The target is the YlxR domain-containing protein from Rhodothermus marinus.

Target sequence: MSKKHVPIRSCVVCRTRRPKHELVRIVRRPDGRVELDPEQKKPGRGAYLCPQPSCWKLKAVIPRLQRALRTELDAEARAALAAWTERMQRATPADAGT

Starting antibody Fv, with each chain numbered sequentially: VH: EVQLVQSGAEVKKPGESLKISCKGSGYTFTDHYMSWVRQMPGKGLEWMGFIDLKDSFANYAPSFQGQVTISADKSISTAYLQWSSLKASDTAMYYCARDSSDPDNNSLVSWGQGTLVTVSS VL: DIQMTQSPSSLSASVGDRVTITCRASQSIYKYLAWYQQKPGKAPKLLIYAASSLQSGVPSRFSGSGSGTDFTLTISSLQPEDFATYYCQQYKASPNTFGQGTKVEIK

Computed backbone of the complex, before any changes:
């Protein structure tokens, strides 16, 4: 029987620990770029957030990502996070009805 | 030696504001999270929330969200718990407690001595 | 929220007894469980973290076991200074809830 091992990661905002695939990954790639990695396939150093609106407040998210990824986030990365944050906030109430 | 020293006991009336403090020493204050824990008279421990001391962003247990404010002043290594309008049901012992520096262990390693808050008419 | 239920709520024991306290989580918390001791008028003191790891300076008569939902604190030979209230706490998920406590009293 194969060994069942599920990597656990903590959300950088609320510190809740979940199986890695239950979290949204943000990656610092080997070339230094920071981007969203929702499929969790990109190489690099990862940081993780719960997929719930309460953990997606940019004032909380940005400094925690910079600390976890050990880099400053540039304007492109900040814009991508803002767009994802807005989609996250809109999707939760609407998705319950569809 | 790690120490968390809390402000003294308070006797207040309903509707009054209050800010109690927790001063940390013997460690790098901003390298740890600080939690607040309530213990109502004769009752158990209730986790209220924590503050990330690097940027002063607080997270609250749902039952305490909007009921208290957790804050800090890094320049004096002090965390705060604050009420804008006290209720009689806020009568309790309040502890501050910091986590370990180990990322796999965020249990509460060091505790303040507690601050008794009494709210009565 | 993850609920933590301790058993028993209180117990009476004699010096030298083996004492066992249990803590049950409403869902899996893996190993993210701590045990605390509190004496009257004092702040809690961390005994065990990560379900079974002994905190520095805690006597070896204290041990913890379990994972998932069922956890046990054991005191192998009760000493006079061990009469206290004991709390479990999960730190798997926010909010990091405590059990209701178990009071250990002199028989």
């Amino acid at each position: 029987m194969s060994k069942k091992h599920v990597p656990i990661r903590s959300c950088v905002v609320c510190r809740t620990r979940r199986p890695k695939h239950e979290l949204v990954r943000i990656v610092r790639r080997p070339d230094g770029r920071v981007e969203l990695d929702p499929e969790q396939k990109k190489p690099g150093r990862g940081a993780y957030l719960c997929p719930q609106p309460s953990c997606w407040k940019l004032k909380a998210v940005i400094p925690r990502l910079q600390r976890a990824l050990r880099t400053e986030l540039d304007a492109e990365a900040r814009a991508a996070l803002a767009a994802w944050t807005e989609r996250m906030q809109r999707a939760t109430p609407a998705d319950a009805g569809t | 030696e790690v120490q968390l020293v809390q402000s003294g006991a308070e006797v207040k009336k309903p509707g009054e504001s209050l800010k109690i403090s927790c001063k940390g020493s013997g460690y790098t204050f901003t390298d740890h999270y600080m939690s607040w824990v309530r213990q109502m008279p004769g009752k158990g421990l209730e986790w209220m929330g924590f503050i990330d001391l690097k940027d002063s962003f607080a997270n609250y247990a749902p039952s305490f969200q909007g009921q208290v404010t957790i804050s800090a002043d890094k320049s004096i290594s002090t965390a705060y718990l604050q009420w804008s309008s006290l209720k009689a049901s806020d009568t309790a012992m309040y502890y501050c407690a910091r986590d370990s520096s180990d990322p796999d262990n965020n249990s509460l390693v060091s505790w303040g001595q507690g601050t008794l808050v009494t709210v009565s008419s | 929220d993850i609920q933590m239920t301790q058993s028993p709520s209180s117990l009476s024991a004699s010096v030298g007894d083996r004492v066992t306290i249990t803590c049950r989580a409403s869902q899996s918390i893996y190993k993210y469980l701590a045990w605390y001791q509190q004496k009257p008028g004092k702040a809690p003191k961390l005994l065990i973290y990560a379900a079974s790891s002994l905190q520095s300076g805690v006597p070896s008569r204290f041990s913890g076991s379990g994972s998932g939902t069922d956890f046990t604190l054991t005191i192998s030979s009760l000493q006079p200074e061990d009469f206290a209230t004991y709390y479990c706490q999960q730190y798997k998920a926010s909010p990091n809830t405590f059990g209701q406590g178990t009071k250990v009293e002199i028989k």

All structures and effects on binding described here came from computational prediction, not laboratory measurement.

The first mutant combined heavy-chain Phe50Met + Asp55Gly + Asn106Val with light-chain Tyr32Trp. Phe50 had rested against the target's Cys14 and Arg15, and Asp55 had formed a salt bridge with Arg64. Asn106 had contacted Arg15 and hydrogen-bonded to Arg17, while Tyr32 lay against Ile8 and Arg17. The mutant ranked far worse than the starting design. No reliable complex emerged, so the damage could not be traced to one mutation.

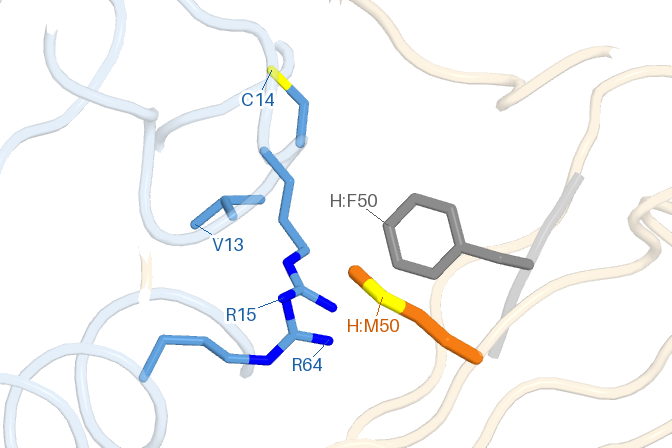
Heavy-chain Phe50Met near target Val13, Cys14, Arg15 and Arg64, with the old side chain gray, the new one orange and the target's residues blue. In every panel, a dashed line is a polar contact in that particular model; the text counts only contacts that most of the models share.

Heavy-chain Tyr33Phe + Asp55Tyr + Asp99Thr came next, with light-chain Tyr30Phe. Tyr33 and Tyr30 had leaned on target Arg15 and Ile8, respectively, while Asp55 and Asp99 had paired with Arg64 and Arg15. The predicted effect was strongly negative, and the binding position became uncertain. Removing carboxylates from an arginine-rich contact surface was a plausible cause.

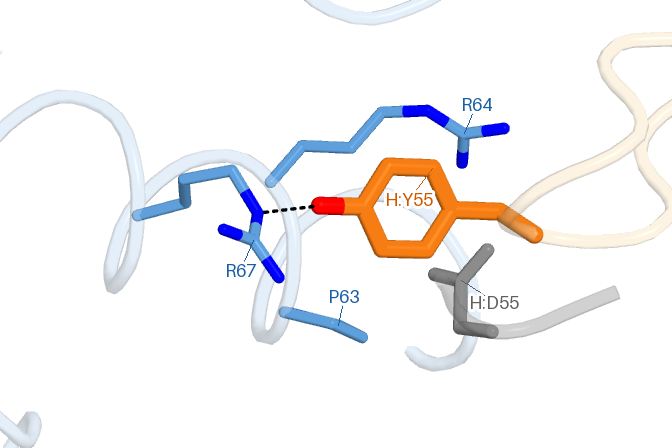
Heavy-chain Asp55Tyr beside target Pro63, Arg64 and Arg67.

Heavy-chain Asp55Gln was joined to light-chain Tyr32Ile + Ala93Asn + Ser94Leu. Asp55 had paired with target Arg64, Tyr32 had covered Ile8 and Arg17, and Ala93 and Ser94 had held Thr16 by packing and a backbone hydrogen bond. This mutant was predicted to bind much more weakly. Ile32 kept the tyrosine's contacts, but Gln55 only grazed Arg67, Asn93 hardly reached Thr16, and Leu94 lost the hydrogen bond. Loosening both the charge pairing and the hold on Thr16 probably contributed.

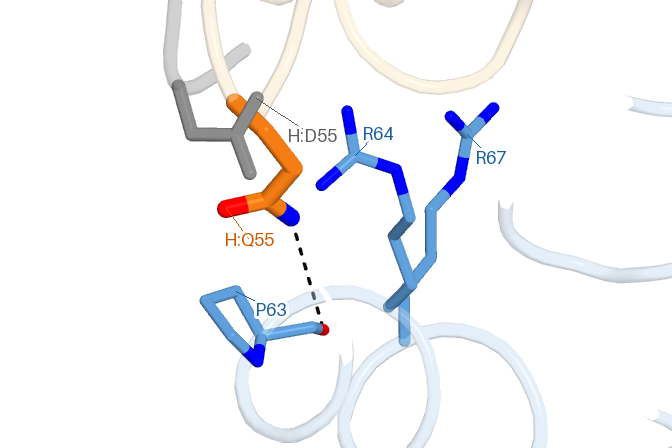
Heavy-chain Asp55Gln with target Pro63, Arg64 and Arg67.

Light-chain Lys92Phe, in CDR-L3, was tested alone. Lys92 had hydrogen-bonded to the backbone of target Arg17 through both its main chain and its side chain. The mutation was expected to enhance affinity, and this mutant became the current lead. Phe92 kept the main-chain bond and laid its ring against Ile8 and Arg17, while heavy-chain Phe57 gained contact with Val13. Burying nonpolar surface, and removing a positive charge beside an arginine, apparently outweighed the lost side-chain bond.

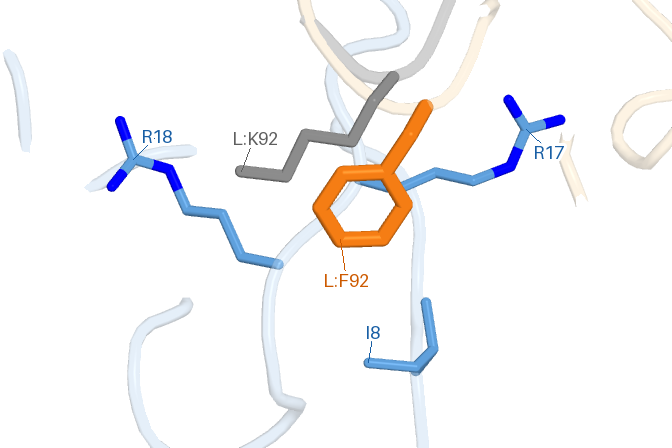
Light-chain Lys92Phe next to target Ile8, Arg17 and Arg18.

The current lead then received heavy-chain Asp102Asn + Asn105Asp and light-chain Tyr30Asn + Phe92Lys. Asp102 had only brushed target Arg15, and Asn105 both Arg15 and Arg17, whereas Tyr30 and Phe92 had packed against Ile8, with Phe92 also on Arg17. The combination ranked worse. Asn102 and Asn30 made no lasting contact, Asp105 stayed marginal, and Lys92 returned to hydrogen bonding without packing. That reversal of a favorable mutation likely explained at least part of the decline.

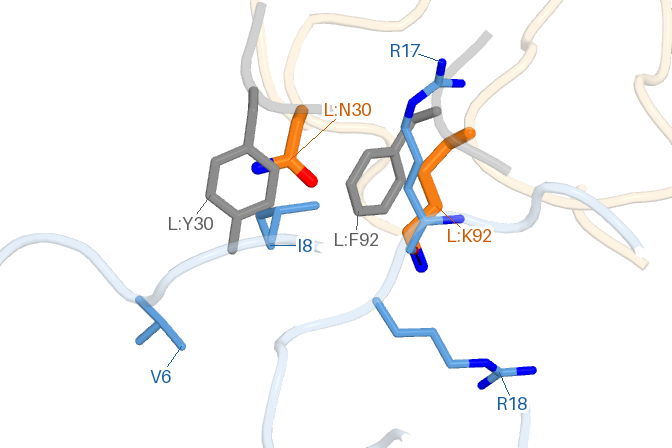
Light-chain Phe92Lys and Tyr30Asn near target Val6, Ile8, Arg17 and Arg18.

Another mutant carried heavy-chain Phe50Gln + Asp55Trp + Asp99Gln + Asn105Trp. Phe50 had covered target Cys14 and Arg15, the aspartates had paired with Arg64 and Arg15, and Asn105 had been peripheral. These mutations were expected to reduce affinity sharply. The complex could not be modelled with confidence, perhaps because neither glutamine nor tryptophan could replace the missing negative charges.

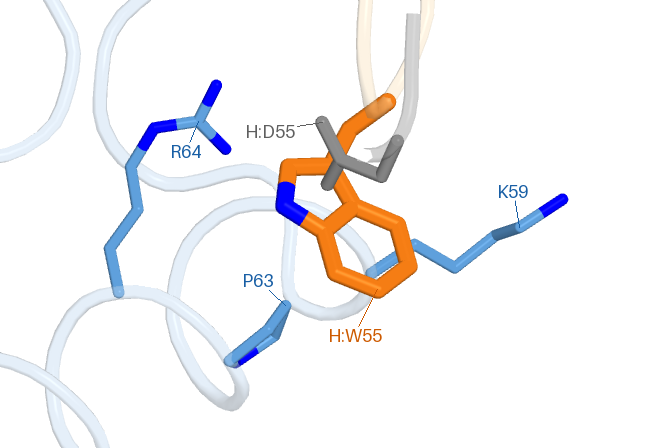
Heavy-chain Asp55Trp alongside target Lys59, Pro63 and Arg64.

Heavy-chain Asp104Glu lengthened a CDR-H3 side chain that had made only glancing contact with target Arg17. Predicted binding was essentially unchanged, and the mutation was not retained. Glu104 touched Arg17 just as lightly, suggesting that extra reach offered little at this edge.

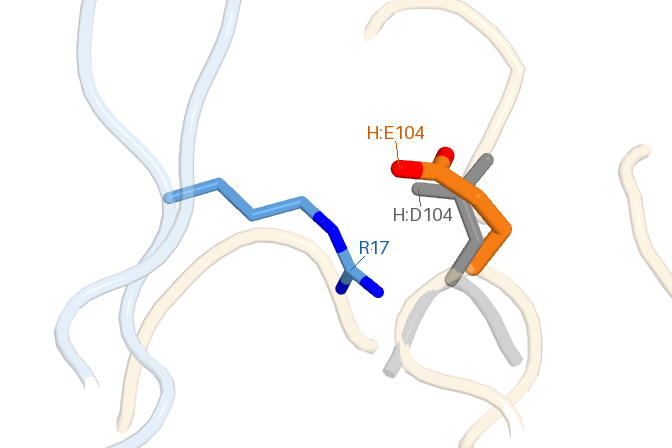
Heavy-chain Asp104Glu and target Arg17.

Heavy-chain Phe50Tyr + Asp52Glu + Ser100Gln were combined with light-chain Tyr30Ser. Phe50 had lain on target Cys14 and Arg15, and Asp52 had packed against Arg64 while forming salt bridges with it and Arg67. Ser100 had no regular partner, and Tyr30 had covered Ile8. The mutant ranked far worse. Tyr50 stayed on Arg15 but traded Cys14 for a hydrogen bond to the Val13 backbone. Glu52 kept the salt bridges without the packing, and neither Gln100 nor Ser30 engaged the target. Preserved charge pairing seemed insufficient when close packing was lost.

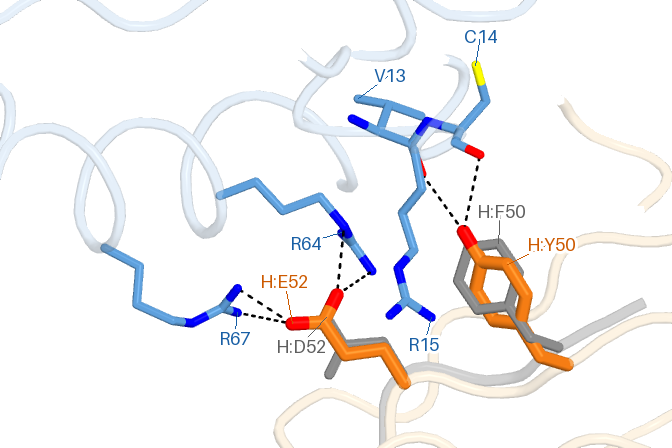
Heavy-chain Phe50Tyr and Asp52Glu with target Val13, Cys14, Arg15, Arg64 and Arg67.

Next came heavy-chain Phe57Met + Asn59Trp + Asp99Tyr and light-chain Tyr32Ser. Phe57 had spanned target Val13, Ala60 and Arg64, Asn59 had touched Cys14, Asp99 had paired with Arg15, and Tyr32 had rested on Arg17. Much weaker binding was predicted, with no dependable arrangement of the partners. Lost ring contacts, lost charge or crowding by tryptophan could each have contributed.

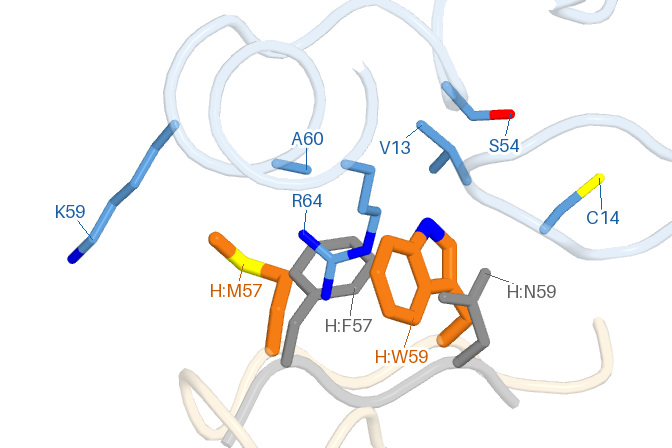
Heavy-chain Phe57Met and Asn59Trp near target Val13, Cys14, Ala60 and Arg64.

Heavy-chain Tyr33Leu + Asp104Glu were paired with light-chain Tyr32Ile + Ser94Lys. Tyr33 and Tyr32 had flanked target Arg15 and Arg17, respectively, Asp104 had skimmed Arg17, and Ser94 had bonded to Thr16 through its backbone. The set was expected to hurt badly, and it yielded no trustworthy complex. Since Asp104Glu had been neutral alone, suspicion fell on the lost rings and on adding lysine near a positively charged surface.

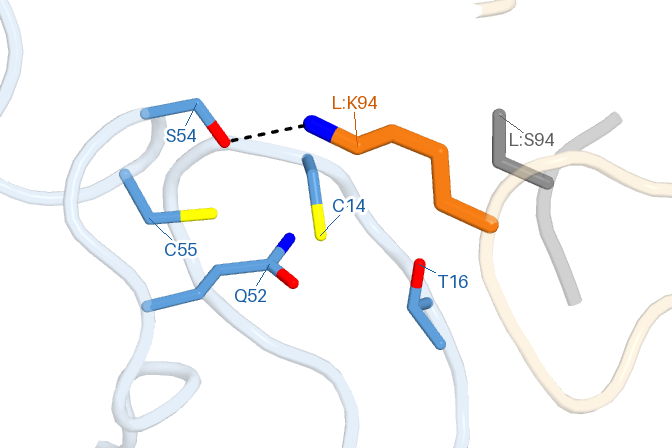
Light-chain Ser94Lys beside target Cys14, Thr16, Gln52, Ser54 and Cys55.

Light-chain Tyr91Phe removed the hydroxyl from a residue whose backbone hydrogen-bonded to target Arg17. The predicted effect was negative. That bond survived, but heavy-chain Phe50 lost its packing on Cys14, as did heavy-chain Asn106 on Arg15. The hydroxyl may have helped position the neighboring loops, although the target contacts did not show how.

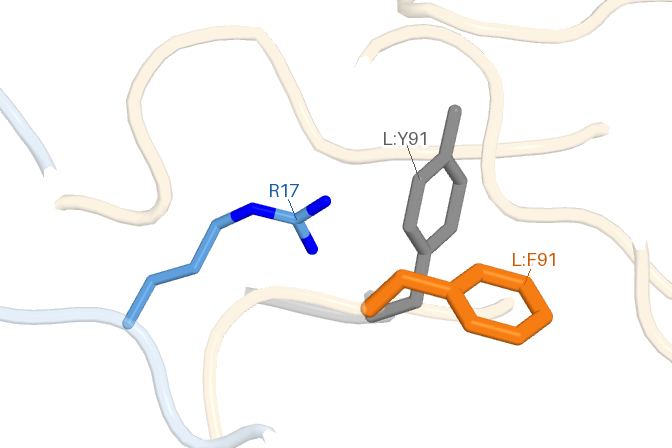
Light-chain Tyr91Phe by target Arg17.

A further mutant carried light-chain Tyr30Phe + Tyr32Asn + Phe92Gln + Ser94Val. The original rings had together covered target Ile8 and Arg17, and the backbones of Phe92 and Ser94 had bonded to Arg17 and Thr16. It ranked far worse, and its placement on the target was unresolved. Exchanging the rings at 32 and 92 for amides may have removed too much of the surface supporting Arg17.

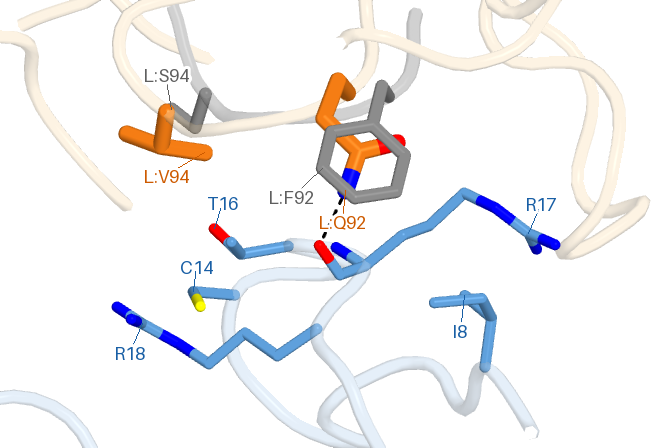
Light-chain Phe92Gln and Ser94Val with target Ile8, Cys14, Thr16, Arg17 and Arg18.

Light-chain Phe92Tyr added a hydroxyl to the ring lying against target Ile8 and Arg17. The mutant ranked about level with the current lead, which was kept. Tyr92 preserved the packing and the main-chain bond, while light-chain Tyr32 gained contact with Ile8 and heavy-chain Asn106 lost its packing on Arg15. The ring appeared to be what mattered, with the hydroxyl merely tolerated.

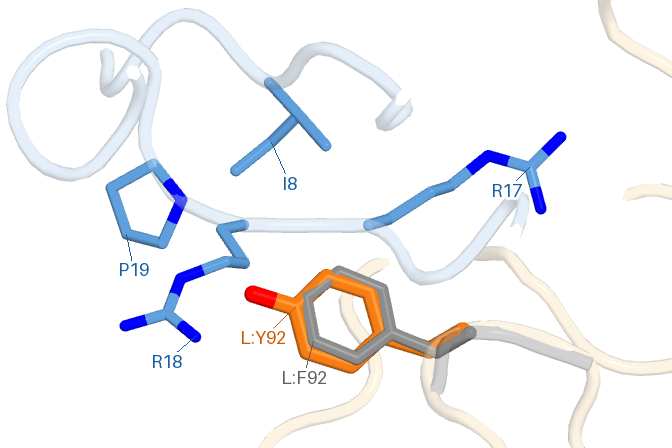
Light-chain Phe92Tyr near target Ile8, Arg17, Arg18 and Pro19.

Heavy-chain Asp52Leu + Asn106Gly were tested with light-chain Tyr30Gln + Tyr91Trp. Asp52 had bridged target Arg64 and Arg67, Asn106 had engaged Arg15 and Arg17, Tyr30 had covered Ile8, and Tyr91 had made a backbone bond to Arg17. This mutant was predicted to bind more weakly. Leu52 still packed on Arg64 but could form no salt bridge, and Gly106 and Gln30 kept only faint contacts. Trp91 added packing on Arg17, and the backbones of heavy-chain Asp31 and Phe57 bonded to Arg67 and Arg64, which may have softened the loss.

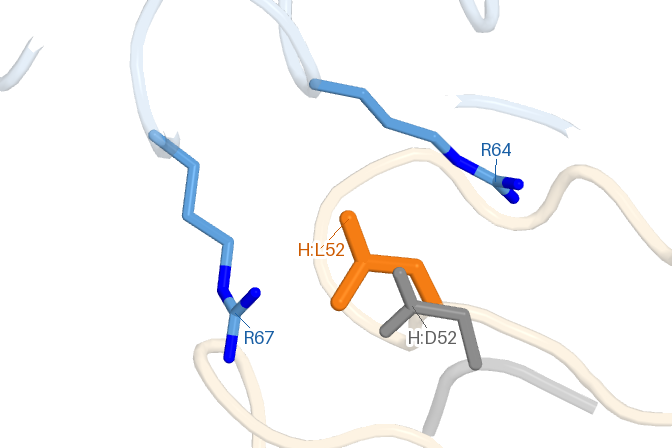
Heavy-chain Asp52Leu facing target Arg64 and Arg67.

Heavy-chain Asn106Thr altered a residue that had packed on target Arg15 and hydrogen-bonded to Arg17. It was expected neither to help nor to hurt appreciably, and it was not carried forward. Thr106 reproduced both interactions, suggesting that either small polar side chain could serve.

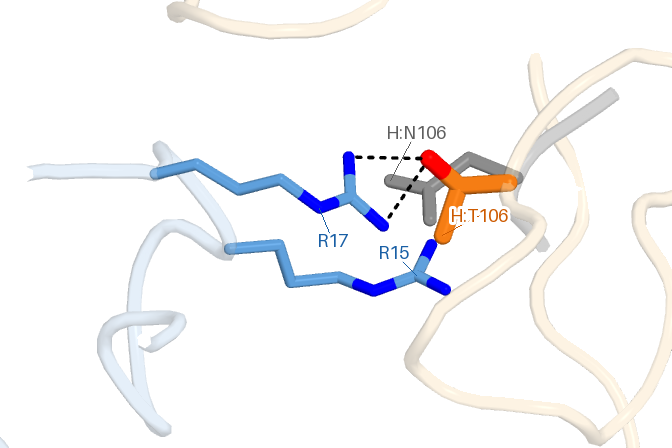
Heavy-chain Asn106Thr with target Arg15 and Arg17.

Heavy-chain Tyr33Phe + Phe50Trp + Phe57Tyr + Asp99Glu followed. Tyr33, Phe50 and Asp99 had surrounded target Arg15, with Phe50 also on Cys14, and Phe57 had spanned Val13, Ala60 and Arg64. The mutant was predicted to bind more tightly and became the current lead. Each new residue kept its predecessor's partners. Heavy-chain Asp55 gained a salt bridge with Arg67 and light-chain Ala93 packed on Thr16, although heavy-chain Asn106 lost its packing on Arg15. Adjusting size while preserving the rings and the charge probably refined the fit, but no single mutation could be credited.

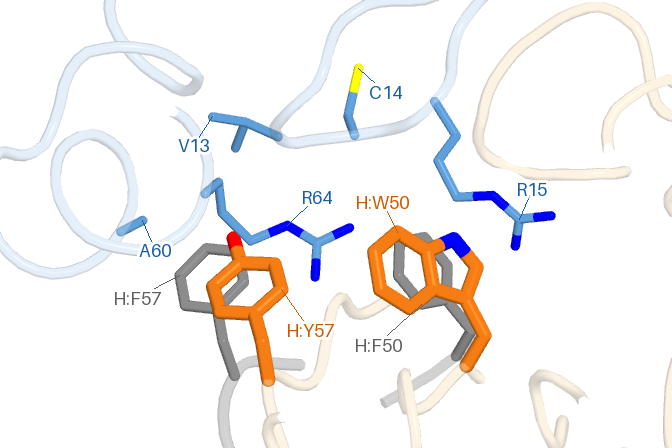
Heavy-chain Phe57Tyr and Phe50Trp against target Val13, Cys14, Arg15, Ala60 and Arg64.

Onto this background went heavy-chain Phe33Trp + Glu99Ser and light-chain Tyr32Ser + Ser94Thr. Phe33 and Glu99 had held target Arg15 by packing and charge, Tyr32 had lain on Arg17, and Ser94 had made a backbone bond to Thr16. The predicted effect was strongly negative. Trp33 still packed on Arg15, and Thr94 kept its bond and added one to the Cys14 backbone, but Ser99 and Ser32 scarcely reached their arginines. Heavy-chain Asp55 also lost its salt bridge with Arg67. New hydrogen bonds, including heavy-chain Asp104 to target Ser10 and Asn106 to Arg15, apparently could not replace the lost charge pairing and aromatic cover.

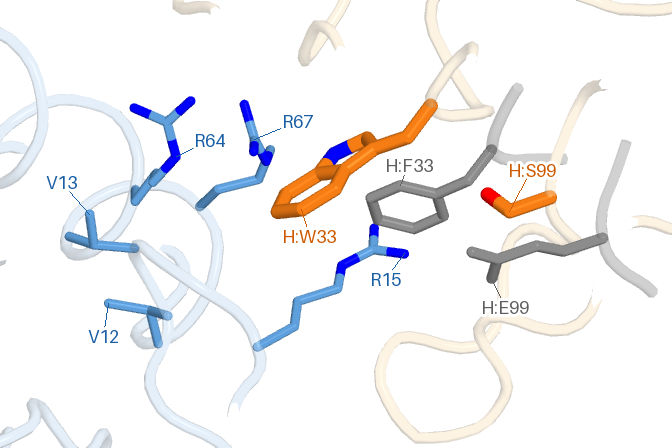
Heavy-chain Phe33Trp and Glu99Ser near target Val12, Val13, Arg15, Arg64 and Arg67.

Heavy-chain Asp52Thr, in CDR-H2, replaced the aspartate that had packed on target Arg64 and formed salt bridges with Arg64 and Arg67. On its own, it was expected to reduce affinity greatly. Thr52 made only fleeting contact with either arginine. Nearby in the heavy chain, Asp55 lost its salt bridge with Arg67, Tyr57 left Val13, and Asn59 left Cys14. Asp52 therefore seemed to anchor the whole loop, supplying both charge and close fit, where glutamate and leucine had each supplied only one.

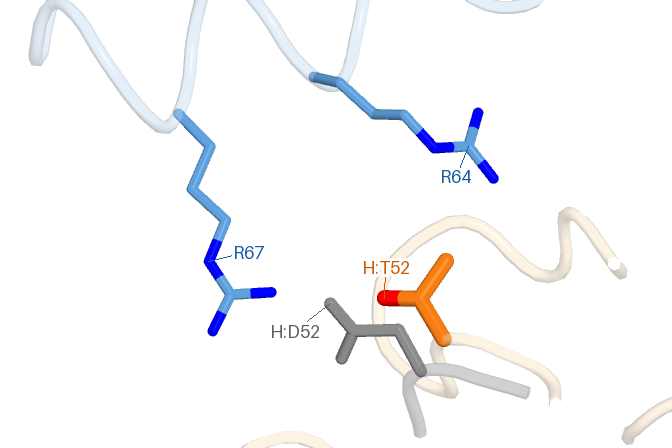
Heavy-chain Asp52Thr opposite target Arg64 and Arg67.

The best design overall carried light-chain Lys92Phe and heavy-chain Tyr33Phe + Phe50Trp + Phe57Tyr + Asp99Glu. It ranked far better than the starting antibody, and its interface was predicted with confidence.

Final sequences: VH: EVQLVQSGAEVKKPGESLKISCKGSGYTFTDHFMSWVRQMPGKGLEWMGWIDLKDSYANYAPSFQGQVTISADKSISTAYLQWSSLKASDTAMYYCARESSDPDNNSLVSWGQGTLVTVSS VL: DIQMTQSPSSLSASVGDRVTITCRASQSIYKYLAWYQQKPGKAPKLLIYAASSLQSGVPSRFSGSGSGTDFTLTISSLQPEDFATYYCQQYFASPNTFGQGTKVEIK

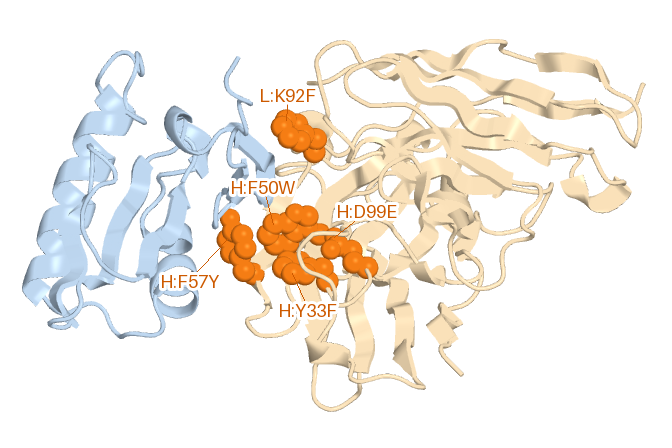
The whole final complex, with the target pale blue, the binder pale orange and the side chains that differ from the start as orange spheres.

Taken together, the predictions favored a binder that met this target's arginines with carboxylates and flanked them with aromatic rings. At the target's helical Arg64 and Arg67, they favored heavy-chain Asp52, the anchor most clearly shown by a single mutation, supported by Asp55 and a ring at 57 that also reached Val13 and Ala60. Around target Arg15 and Cys14, they favored an acid at heavy-chain 99 and rings at 33 and 50, with Glu99, Phe33 and Trp50 the best combination tested.

Along the target strand bearing Thr16 and Arg17, the predictions favored backbone hydrogen bonds from light-chain 91, 92 and 94. Tyrosine was preferred to phenylalanine at 91, and either ring suited 92, next to target Ile8 and Arg17. Light-chain Tyr30, Tyr32 and Ser94 appeared worth keeping, though they were only ever changed in groups. Heavy-chain 104 accepted either acid, and 106 accepted asparagine or threonine. The changes to avoid, by these predictions, were neutralizing heavy-chain 52, 55 or 99, placing lysine at light-chain 92, and trading the rings beside the arginines for small or polar side chains.